The target was a helix-turn-helix domain-containing protein: MDIRSRSESSRPDLVSLTEAADQFGVSVKTLRRRIADGTIHGYRVGRLIRVDLDELHDRLLVEIPSVR

The starting binder was a nanobody of 125 residues: QVQLVETGGGLVQAGGSLRLSCAASGRAFSLSLIAWFRQAPGTEREFVALILRGGTTDYADSVKGRFVISRDNDKNMAYLQMNSLKSEDTAIYYCGAPDASGGGLYSIDKDIEYWGQGTQVTVSS

Backbone model:
Amino acid sequence: MDIRSRSESSRPDLVSLTEAADQFGVSVKTLRRRIADGTIHGYRVGRLIRVDLDELHDRLLVEIPSVR
Amino acid sequence: QVQLVETGGGLVQAGGSLRLSCAASGRAFSLSLIAWFRQAPGTEREFVALILRGGTTDYADSVKGRFVISRDNDKNMAYLQMNSLKSEDTAIYYCGAPDASGGGLYSIDKDIEYWGQGTQVTVSS
């Protein structure tokens, strides 16, 4: 499962709450709660809130080394 | 206290490139994010790009693929490389940063507390 793939030619971008929720196996509501309580940051540009996947990996879930 | 100064604006022909710089001053200050906005006459100020301290970026759709934001945290600088410029890119460009305090949500269009004075970019047809 390679949901964390990035383009080698670009810096990582902020992602939507829906995309982040899908990648982390949680609900959008859970992510909104973690923004509201300060566990992670949300970034609203216009009407949509976006998040930083690297922050989510560090703050929301402890990354477990995967079997190779 | 944070002061921001933009440089690098000017007149450029369509298709050309220009690099804007945003110098942040304020001792031992590392900004959580730096954002660029622009405003053309008769329009509202428009988000262009942002970059977080860790390097994560976001772009307005109208500039994605043409503009590249970067930062140098050691020098307290942010840069906006503008390529393939169009007449529609003519505007005053501002860099801005939020206050470092507060909760988990940044509303980028409302929470910018520190603004530079702006630098004019004019793209001739």

The site centered on a target strand running from His41 to Val45, with Ile49 and Arg50 nearby, and extended to Asp52 and a loop from Arg11 to Leu14. The nanobody's CDR3 paired with the strand backbone to backbone, CDR2 lay against the loop, and CDR1 reached target Tyr43. Numbering runs sequentially along each chain and follows no antibody scheme.

All the structures and binding effects here were inferred by computation, and none was observed experimentally. Each mutant was made from, and compared with, the best design up to that point, called the parent sequence.

## Leu50 to Asp

The first mutant changed Leu50 to Asp in CDR2, where the leucine had packed against target Leu14. Predicted binding was much weaker, and the substitution was dropped. No reliable bound arrangement emerged, probably because a carboxylate, which needs water or polar partners, was a poor neighbor for a hydrocarbon side chain.

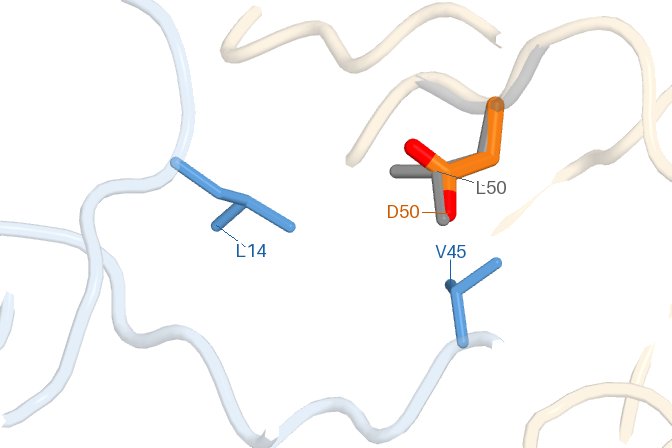
Leu50 to Asp, overlaid on the parent's pose near target Leu14 and Val45, with the old side chain gray, the new one orange and target residues blue. Throughout, dashed lines are the polar contacts of just the one model drawn; the discussion ignores those that don't recur across predictions.

## Leu52 to Lys

Further along CDR2, the binder's Leu52 rested on target Tyr43 and Asp52. Changing Leu52 to Lys was predicted to impair binding severely, and the model could not place the nanobody with confidence. Lysine might have seemed a natural partner for the aspartate, but a compact nonpolar group beside the tyrosine apparently mattered more.

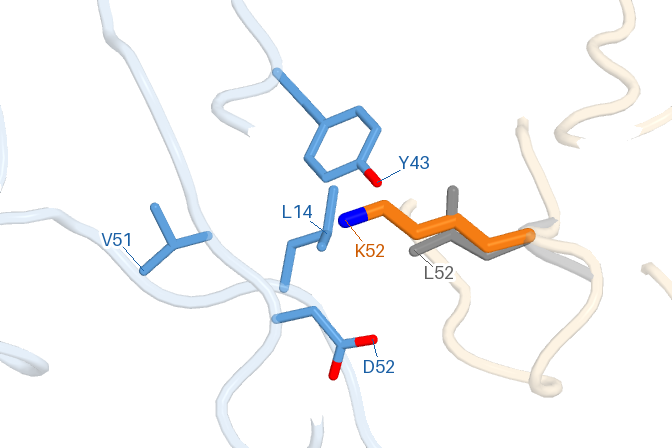
Leu52 to Lys, overlaid on the parent's pose near target Leu14, Tyr43 and Asp52.

## Positions 56, 100 and 107

This mutant combined Thr56 to Arg in CDR2 with Ala100 to Leu and Ser107 to Asp in CDR3. Thr56 had packed on target Asp13, Leu14 and Asp52, hydrogen-bonding to the last. Ser107 had hydrogen-bonded to target Arg44, and Ala100 had no lasting contact.

Predicted affinity hardly moved, so the parent sequence stayed. Arg56 formed salt bridges with target Asp52 and Asp54 and bonded to the Arg11 backbone, Asp107 paired with Arg44, and Leu100 found no steady partner. Meanwhile, binder Leu50 lost its packing on Leu14. That loss, or the cost of stripping water from charges, may have offset the new pairs.

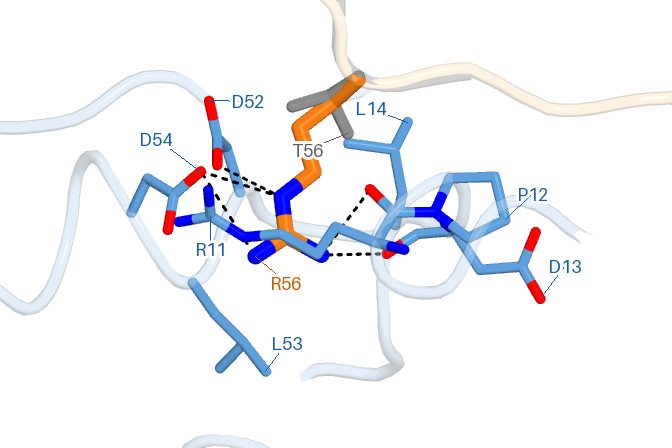
Thr56 to Arg, with target residues including Arg11, Asp52 and Asp54.

## Asp58 to Asn

Asp58 in CDR2 packed on target Leu14 and Arg50 and formed a salt bridge with the arginine. With Asp58 to Asn, predicted binding was stronger, and this mutant became the parent sequence. Asn58 retained only the Leu14 contact, so the contacts alone did not explain the gain. Possibly a neutral amide was easier to bury beside leucine than a charge.

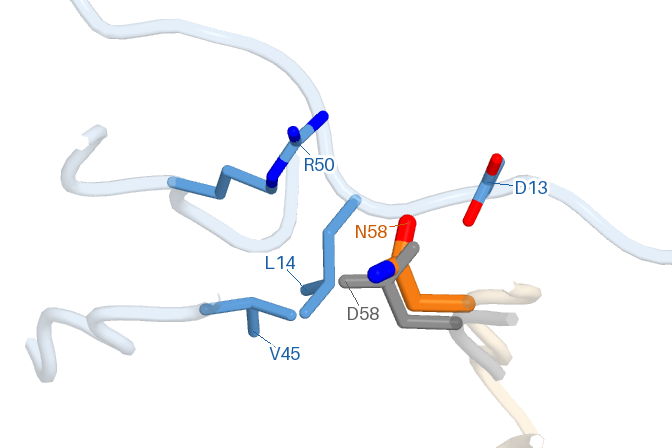
Asp58 to Asn, with target Leu14, Val45 and Arg50.

## Ile108 to Ser

Next came Ile108 to Ser in CDR3. The isoleucine had packed on target Val45 while its backbone bonded to that of Arg44. The predicted effect was strongly negative, with no trustworthy model of the complex. Serine could in principle make the same backbone bond, which suggested that the nonpolar bulk had helped seat the loop.

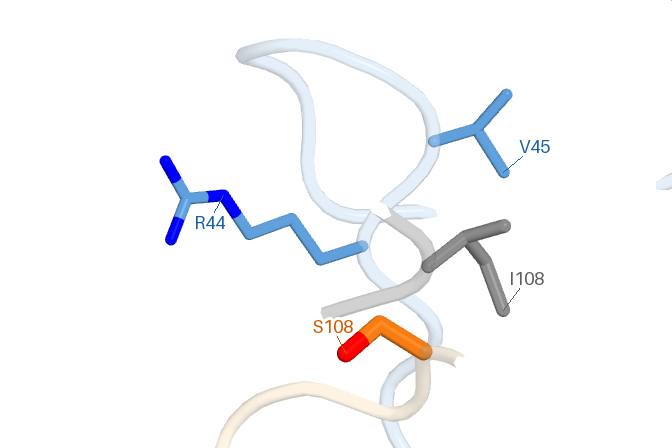
Ile108 to Ser, with target Arg44 and Val45.

## Positions 55, 56 and 57

Three CDR2 neighbors changed together: Gly55 to Glu, Thr56 to Ile and Thr57 to His. Gly55 had only grazed target Arg11. Thr56 had packed on Asp13, Leu14 and Asp52 and hydrogen-bonded to Asp52, while Thr57 had paired with the backbone of Pro12 and Leu14.

Predicted affinity fell sharply, and no convincing pose was found. Removing the Thr56 hydroxyl or the flexibility of glycine could have contributed, but no single substitution could be blamed.

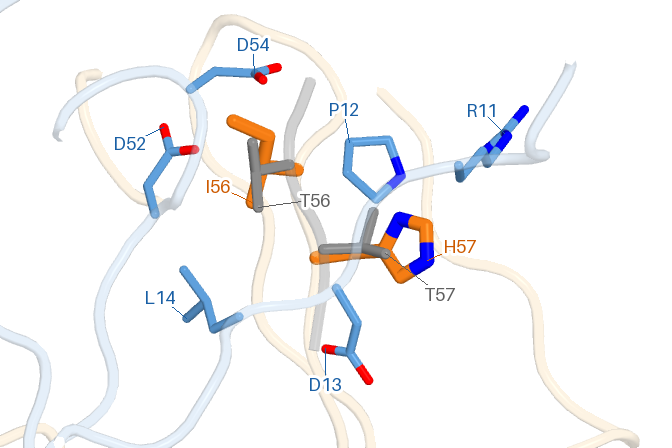
Thr56 to Ile and Thr57 to His, with target Arg11 through Leu14, Asp52 and Asp54.

## Tyr106 to Ala

Tyr106 in CDR3 packed on target His41 and Tyr43, and its backbone bonded to Gly42 and Arg44. Changing Tyr106 to Ala was predicted to destabilize the complex greatly. The backbone bonds survived but the packing vanished, implying that strand pairing needed support from a side chain lying across the target.

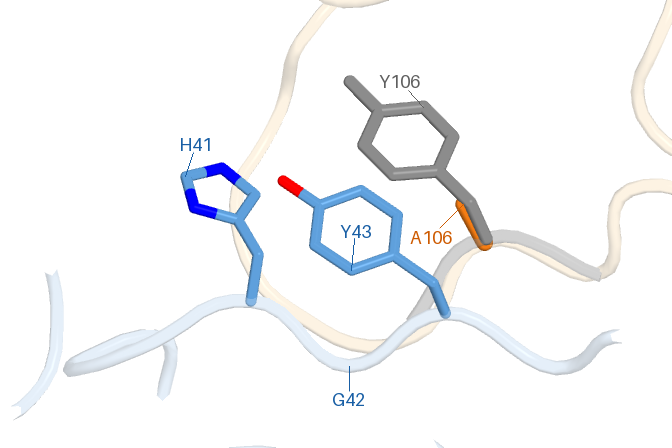
Tyr106 to Ala, with target His41, Gly42 and Tyr43.

## Positions 33, 103 and 107

This mutant joined Leu33 to Pro in CDR1 with Gly103 to Phe and Ser107 to Lys in CDR3. Leu33 had packed on target Tyr43, whereas Gly103 and Ser107 had only brushed His41 and Arg44, respectively.

Predicted binding was far weaker, and the pose became uncertain. Proline might have distorted CDR1, or lysine might have repelled target Arg44, but the effects could not be separated.

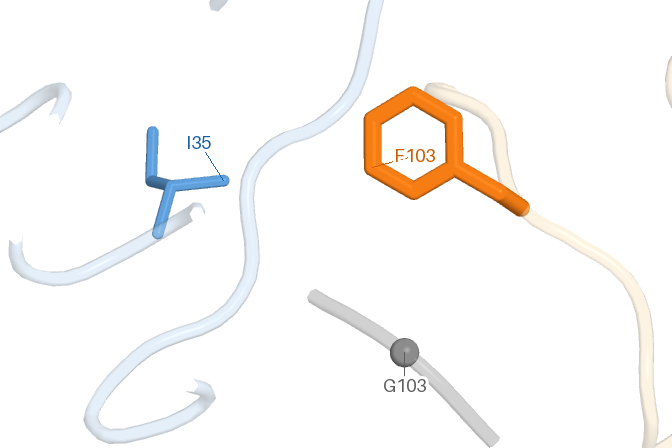
Gly103 to Phe, overlaid on the parent's pose, with target Ile35.

## Tyr106 to Lys

Tyr106 to Lys again replaced the ring that lay on target His41 and Tyr43. Predicted affinity fell, though less than with alanine. Lys106 kept the backbone bonds and packed on Tyr43, but missed His41. Its methylene chain probably supplied part of the surface that the ring had offered.

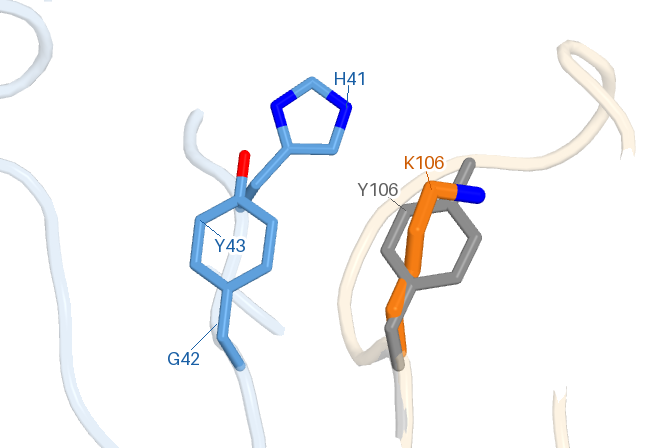
Tyr106 to Lys, with target His41, Gly42 and Tyr43.

## Ser107 to Pro

Ser107 made only glancing contact with target Arg44 in the parent sequence. Changing Ser107 to Pro was predicted to impair binding badly, leaving no dependable pose. The position lay between binder residues 106 and 108, both paired with the target backbone, so proline's restricted geometry probably disturbed that pairing.

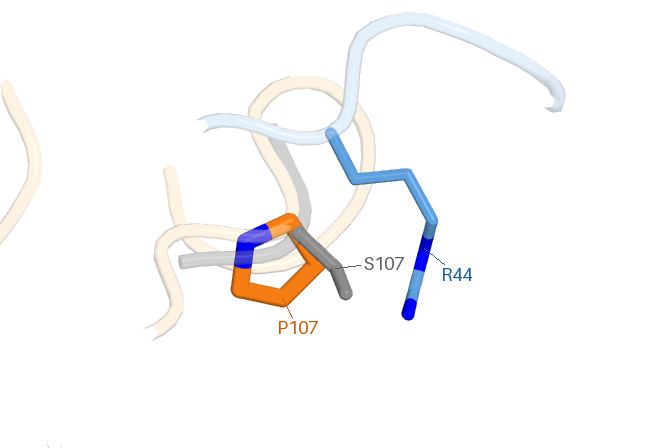
Ser107 to Pro, with target Arg44.

## Gly104 to Val

Gly104 in CDR3 made a backbone hydrogen bond with target Gly42. For Gly104 to Val, the predicted effect was negative. Valine kept that bond and added packing on target Gly38, but binder Tyr106 lost His41 and Ile108 lost Val45. Making room for a branched side chain seemed to have shifted the rest of the loop.

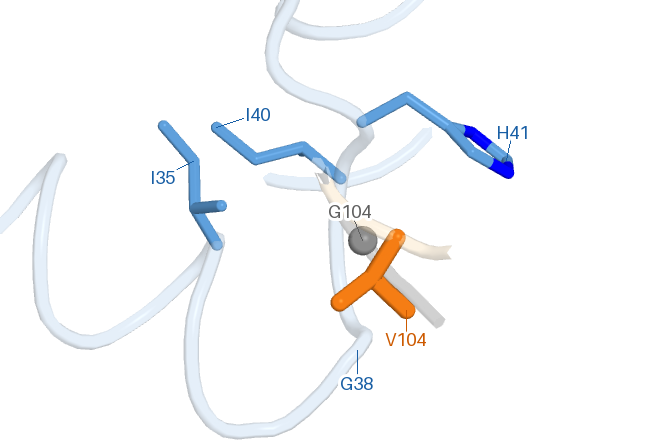
Gly104 to Val, with target Ile35, Gly38, Ile40 and His41.

## Leu105 to Ile

The neighboring Leu105 packed on target Gly42, Tyr43 and Ile49. With Leu105 to Ile, predicted binding was weaker. Isoleucine touched Gly42 and Ile35 but no longer reached Tyr43 or Ile49. Since the two residues are isomers, the likely cause was shape, with branching close to the backbone fitting less well.

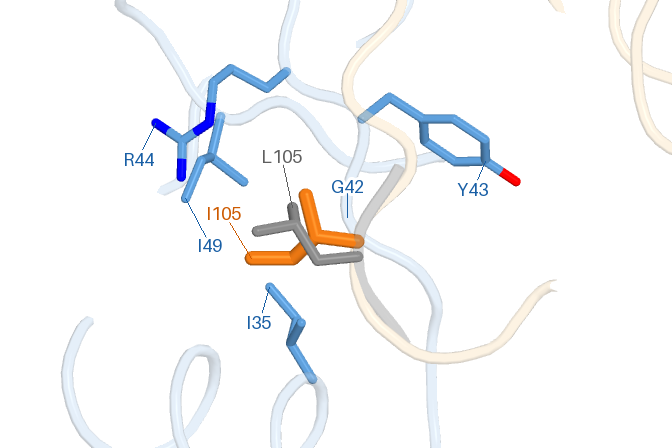
Leu105 to Ile, with target Ile35, Gly42, Tyr43 and Ile49.

## Leu33 to Thr

Leu33 to Thr altered the CDR1 residue that rested on target Tyr43. Predicted affinity dropped steeply, and the nanobody had no well-defined placement. Threonine, shorter and more polar, presumably could not cover the aromatic ring as leucine had.

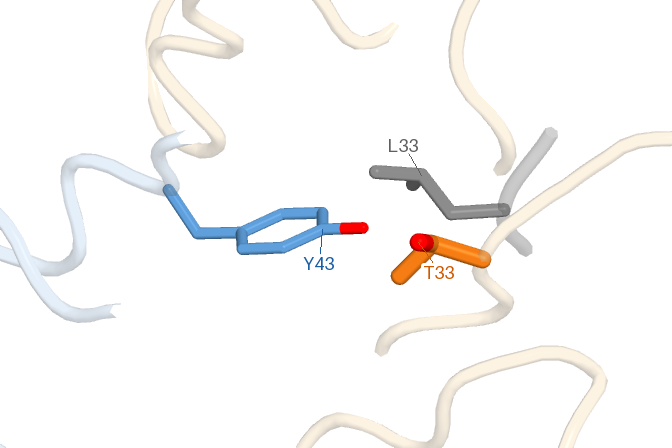
Leu33 to Thr, with target Tyr43.

## Positions 33, 59 and 105

Here Leu33 to Tyr came with Tyr59 to Lys in CDR2 and Leu105 to Trp. Leu33 had packed on target Tyr43, Tyr59 had skimmed Asp13, and Leu105 had lain on Gly42, Tyr43 and Ile49.

Together they were predicted to destabilize the complex substantially. Tyr33 made no steady contact, Lys59 still only skimmed Asp13, and Trp105 packed on Ile35, Gly42 and Ile49. Both leucines' contacts with target Tyr43 were thus gone, perhaps because the larger rings fitted poorly, although no substitution was isolated.

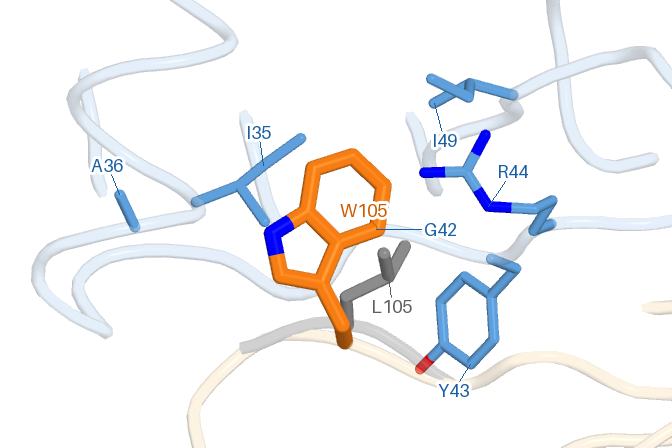
Leu105 to Trp, with target residues including Ile35, Gly42, Tyr43 and Ile49.

## Leu105 to Met

Leu105 to Met put an unbranched chain in place of the leucine on target Gly42, Tyr43 and Ile49. Predicted binding was essentially unchanged, and leucine stayed. Methionine preserved those contacts and added Ile35, while binder Ile108 lost Val45. Its flexibility probably let it follow this surface better than isoleucine had.

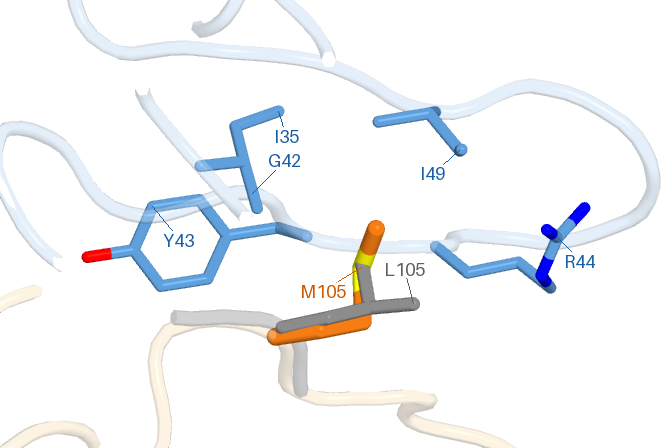
Leu105 to Met, with target Ile35, Gly42, Tyr43 and Ile49.

## Positions 32, 98 and 102

This mutant combined Ser32 to Asp in CDR1 with Pro98 to Met and Gly102 to Arg in CDR3. None of the old residues had a steady contact with the target.

Predicted affinity rose greatly, and all three entered the parent sequence. Asp32 and Met98 still made no lasting contact, but Arg102 formed a backbone hydrogen bond with target His41. So did binder Ala100, and Gly104 gained a backbone pairing with Ile40, although Tyr106 lost its packing on Tyr43. CDR3 seemed to have settled into a shape with more extensive backbone bonding, but no one substitution could take the credit.

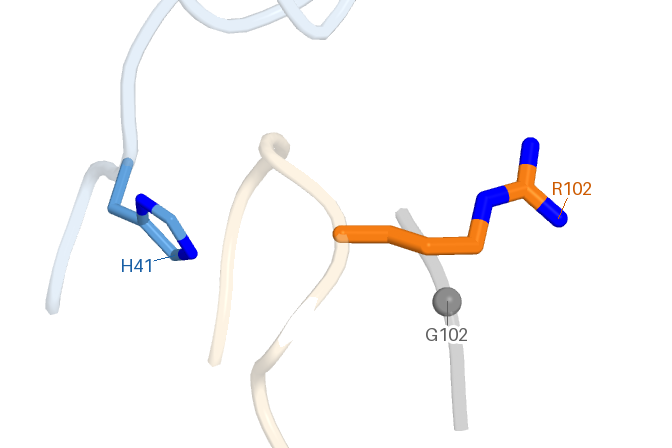
Gly102 to Arg beside target His41, with the earlier binder overlaid on the new pose.

## Leu52 to Phe

Leu52 to Phe returned to the CDR2 residue on target Tyr43 and Asp52. The predicted effect was heavily negative. Phenylalanine packed on Tyr43 and Leu14 but left Asp52, and binder Thr56 and Thr57 lost their packing and hydrogen bond, respectively, with Asp13. Binder Lys64 gained a salt bridge to Asp13 and Tyr106 regained Tyr43, evidently without compensating. The ring may have displaced CDR2, which, with the lysine result, suggested a need for leucine's size as well as its nonpolarity.

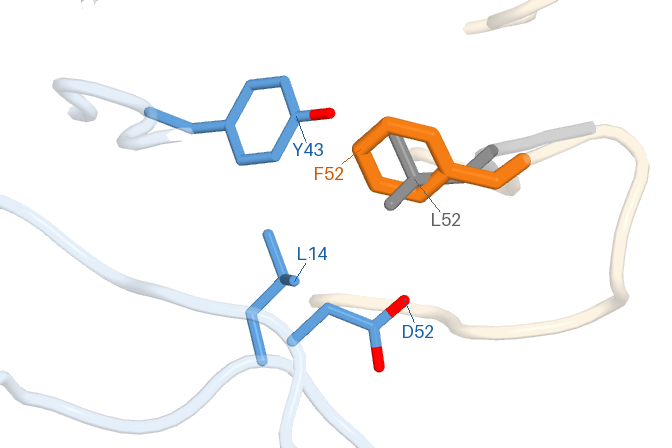
Leu52 to Phe, with target Leu14, Tyr43 and Asp52.

## Tyr59 to Phe

Tyr59 to Phe removed a hydroxyl from a CDR2 residue that only brushed target Asp13. The predicted effect was neutral, and the parent sequence was retained. The contact remained marginal, so the hydroxyl appeared to contribute little.

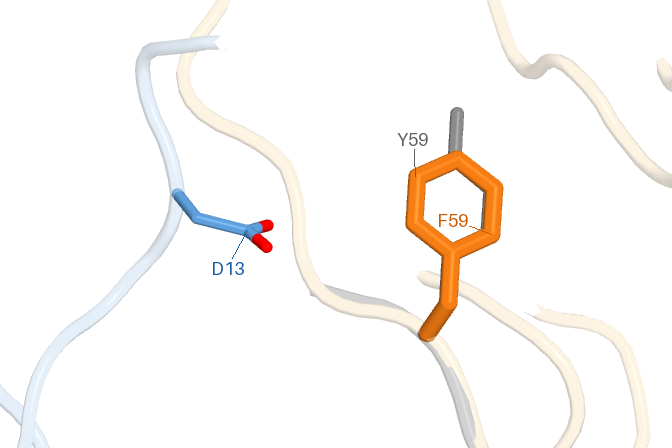
Tyr59 to Phe, with target Asp13.

## Positions 51, 103 and 107

Ile51 to Glu in CDR2 accompanied Gly103 to Phe and Ser107 to Thr. The old residues had made only faint contacts: Ile51 with target Arg11, Gly103 with Gly38, Ile40 and His41, and Ser107 with Arg44.

Predicted affinity stayed about level, and none was adopted. Glu51 formed a salt bridge with target Arg11, which also gained a backbone hydrogen bond with binder Ile69. Phe103 packed on target Gly38 through His41, Glu55 and Arg59, and Thr107 on Arg44. Why the added contacts brought no predicted gain was unclear.

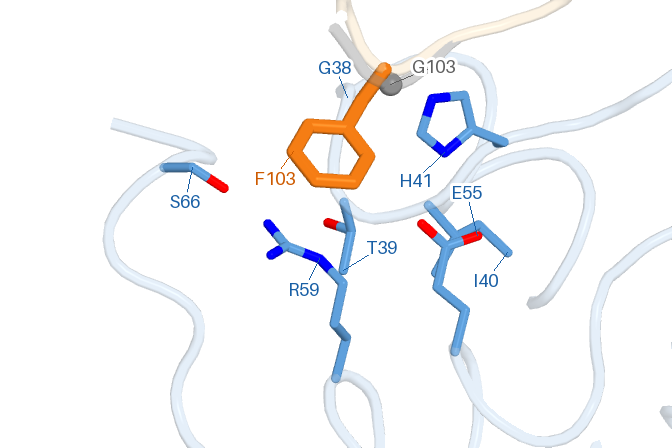
Gly103 to Phe, with target residues including Gly38 through His41, Glu55 and Arg59.

## The resulting design

The best design carried Ser32 to Asp, Asp58 to Asn, Pro98 to Met and Gly102 to Arg. Its predicted binding was far stronger than that of the starting nanobody, and its interface was modelled with confidence.

Its sequence was: QVQLVETGGGLVQAGGSLRLSCAASGRAFSLDLIAWFRQAPGTEREFVALILRGGTTNYADSVKGRFVISRDNDKNMAYLQMNSLKSEDTAIYYCGAMDASRGGLYSIDKDIEYWGQGTQVTVSS

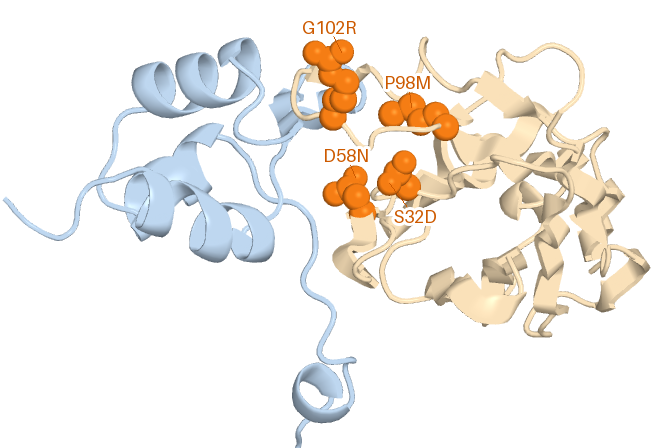
The whole final complex, with the target pale blue, the binder pale orange and side chains that differ from the start as orange spheres.

The predictions favored a binder whose CDR3 backbone paired with target Ile40, Gly42 and Arg44 and also bonded to His41. That went with glycine at binder position 104, leucine or methionine at 105, tyrosine at 106 and the nonpolar bulk of isoleucine at 108. Asp32, Met98 and Arg102 were favored as a set.

Around target Tyr43 and Leu14, they favored leucines at binder positions 33, 50 and 52. Thr56 and Thr57 held target Asp52 and the Pro12 to Leu14 loop through hydrogen bonds, and neutral asparagine was preferred to aspartate at 58.

The changes to avoid, by these predictions, were charge at 50 or 52, an aromatic ring at 52, short polar residues at 33 or 108, valine at 104, isoleucine at 105, loss of the ring at 106 and proline at 107. Mutants that added salt bridges brought no net predicted gain, so closely fitted nonpolar side chains and backbone hydrogen bonds appeared to be what this target rewarded most.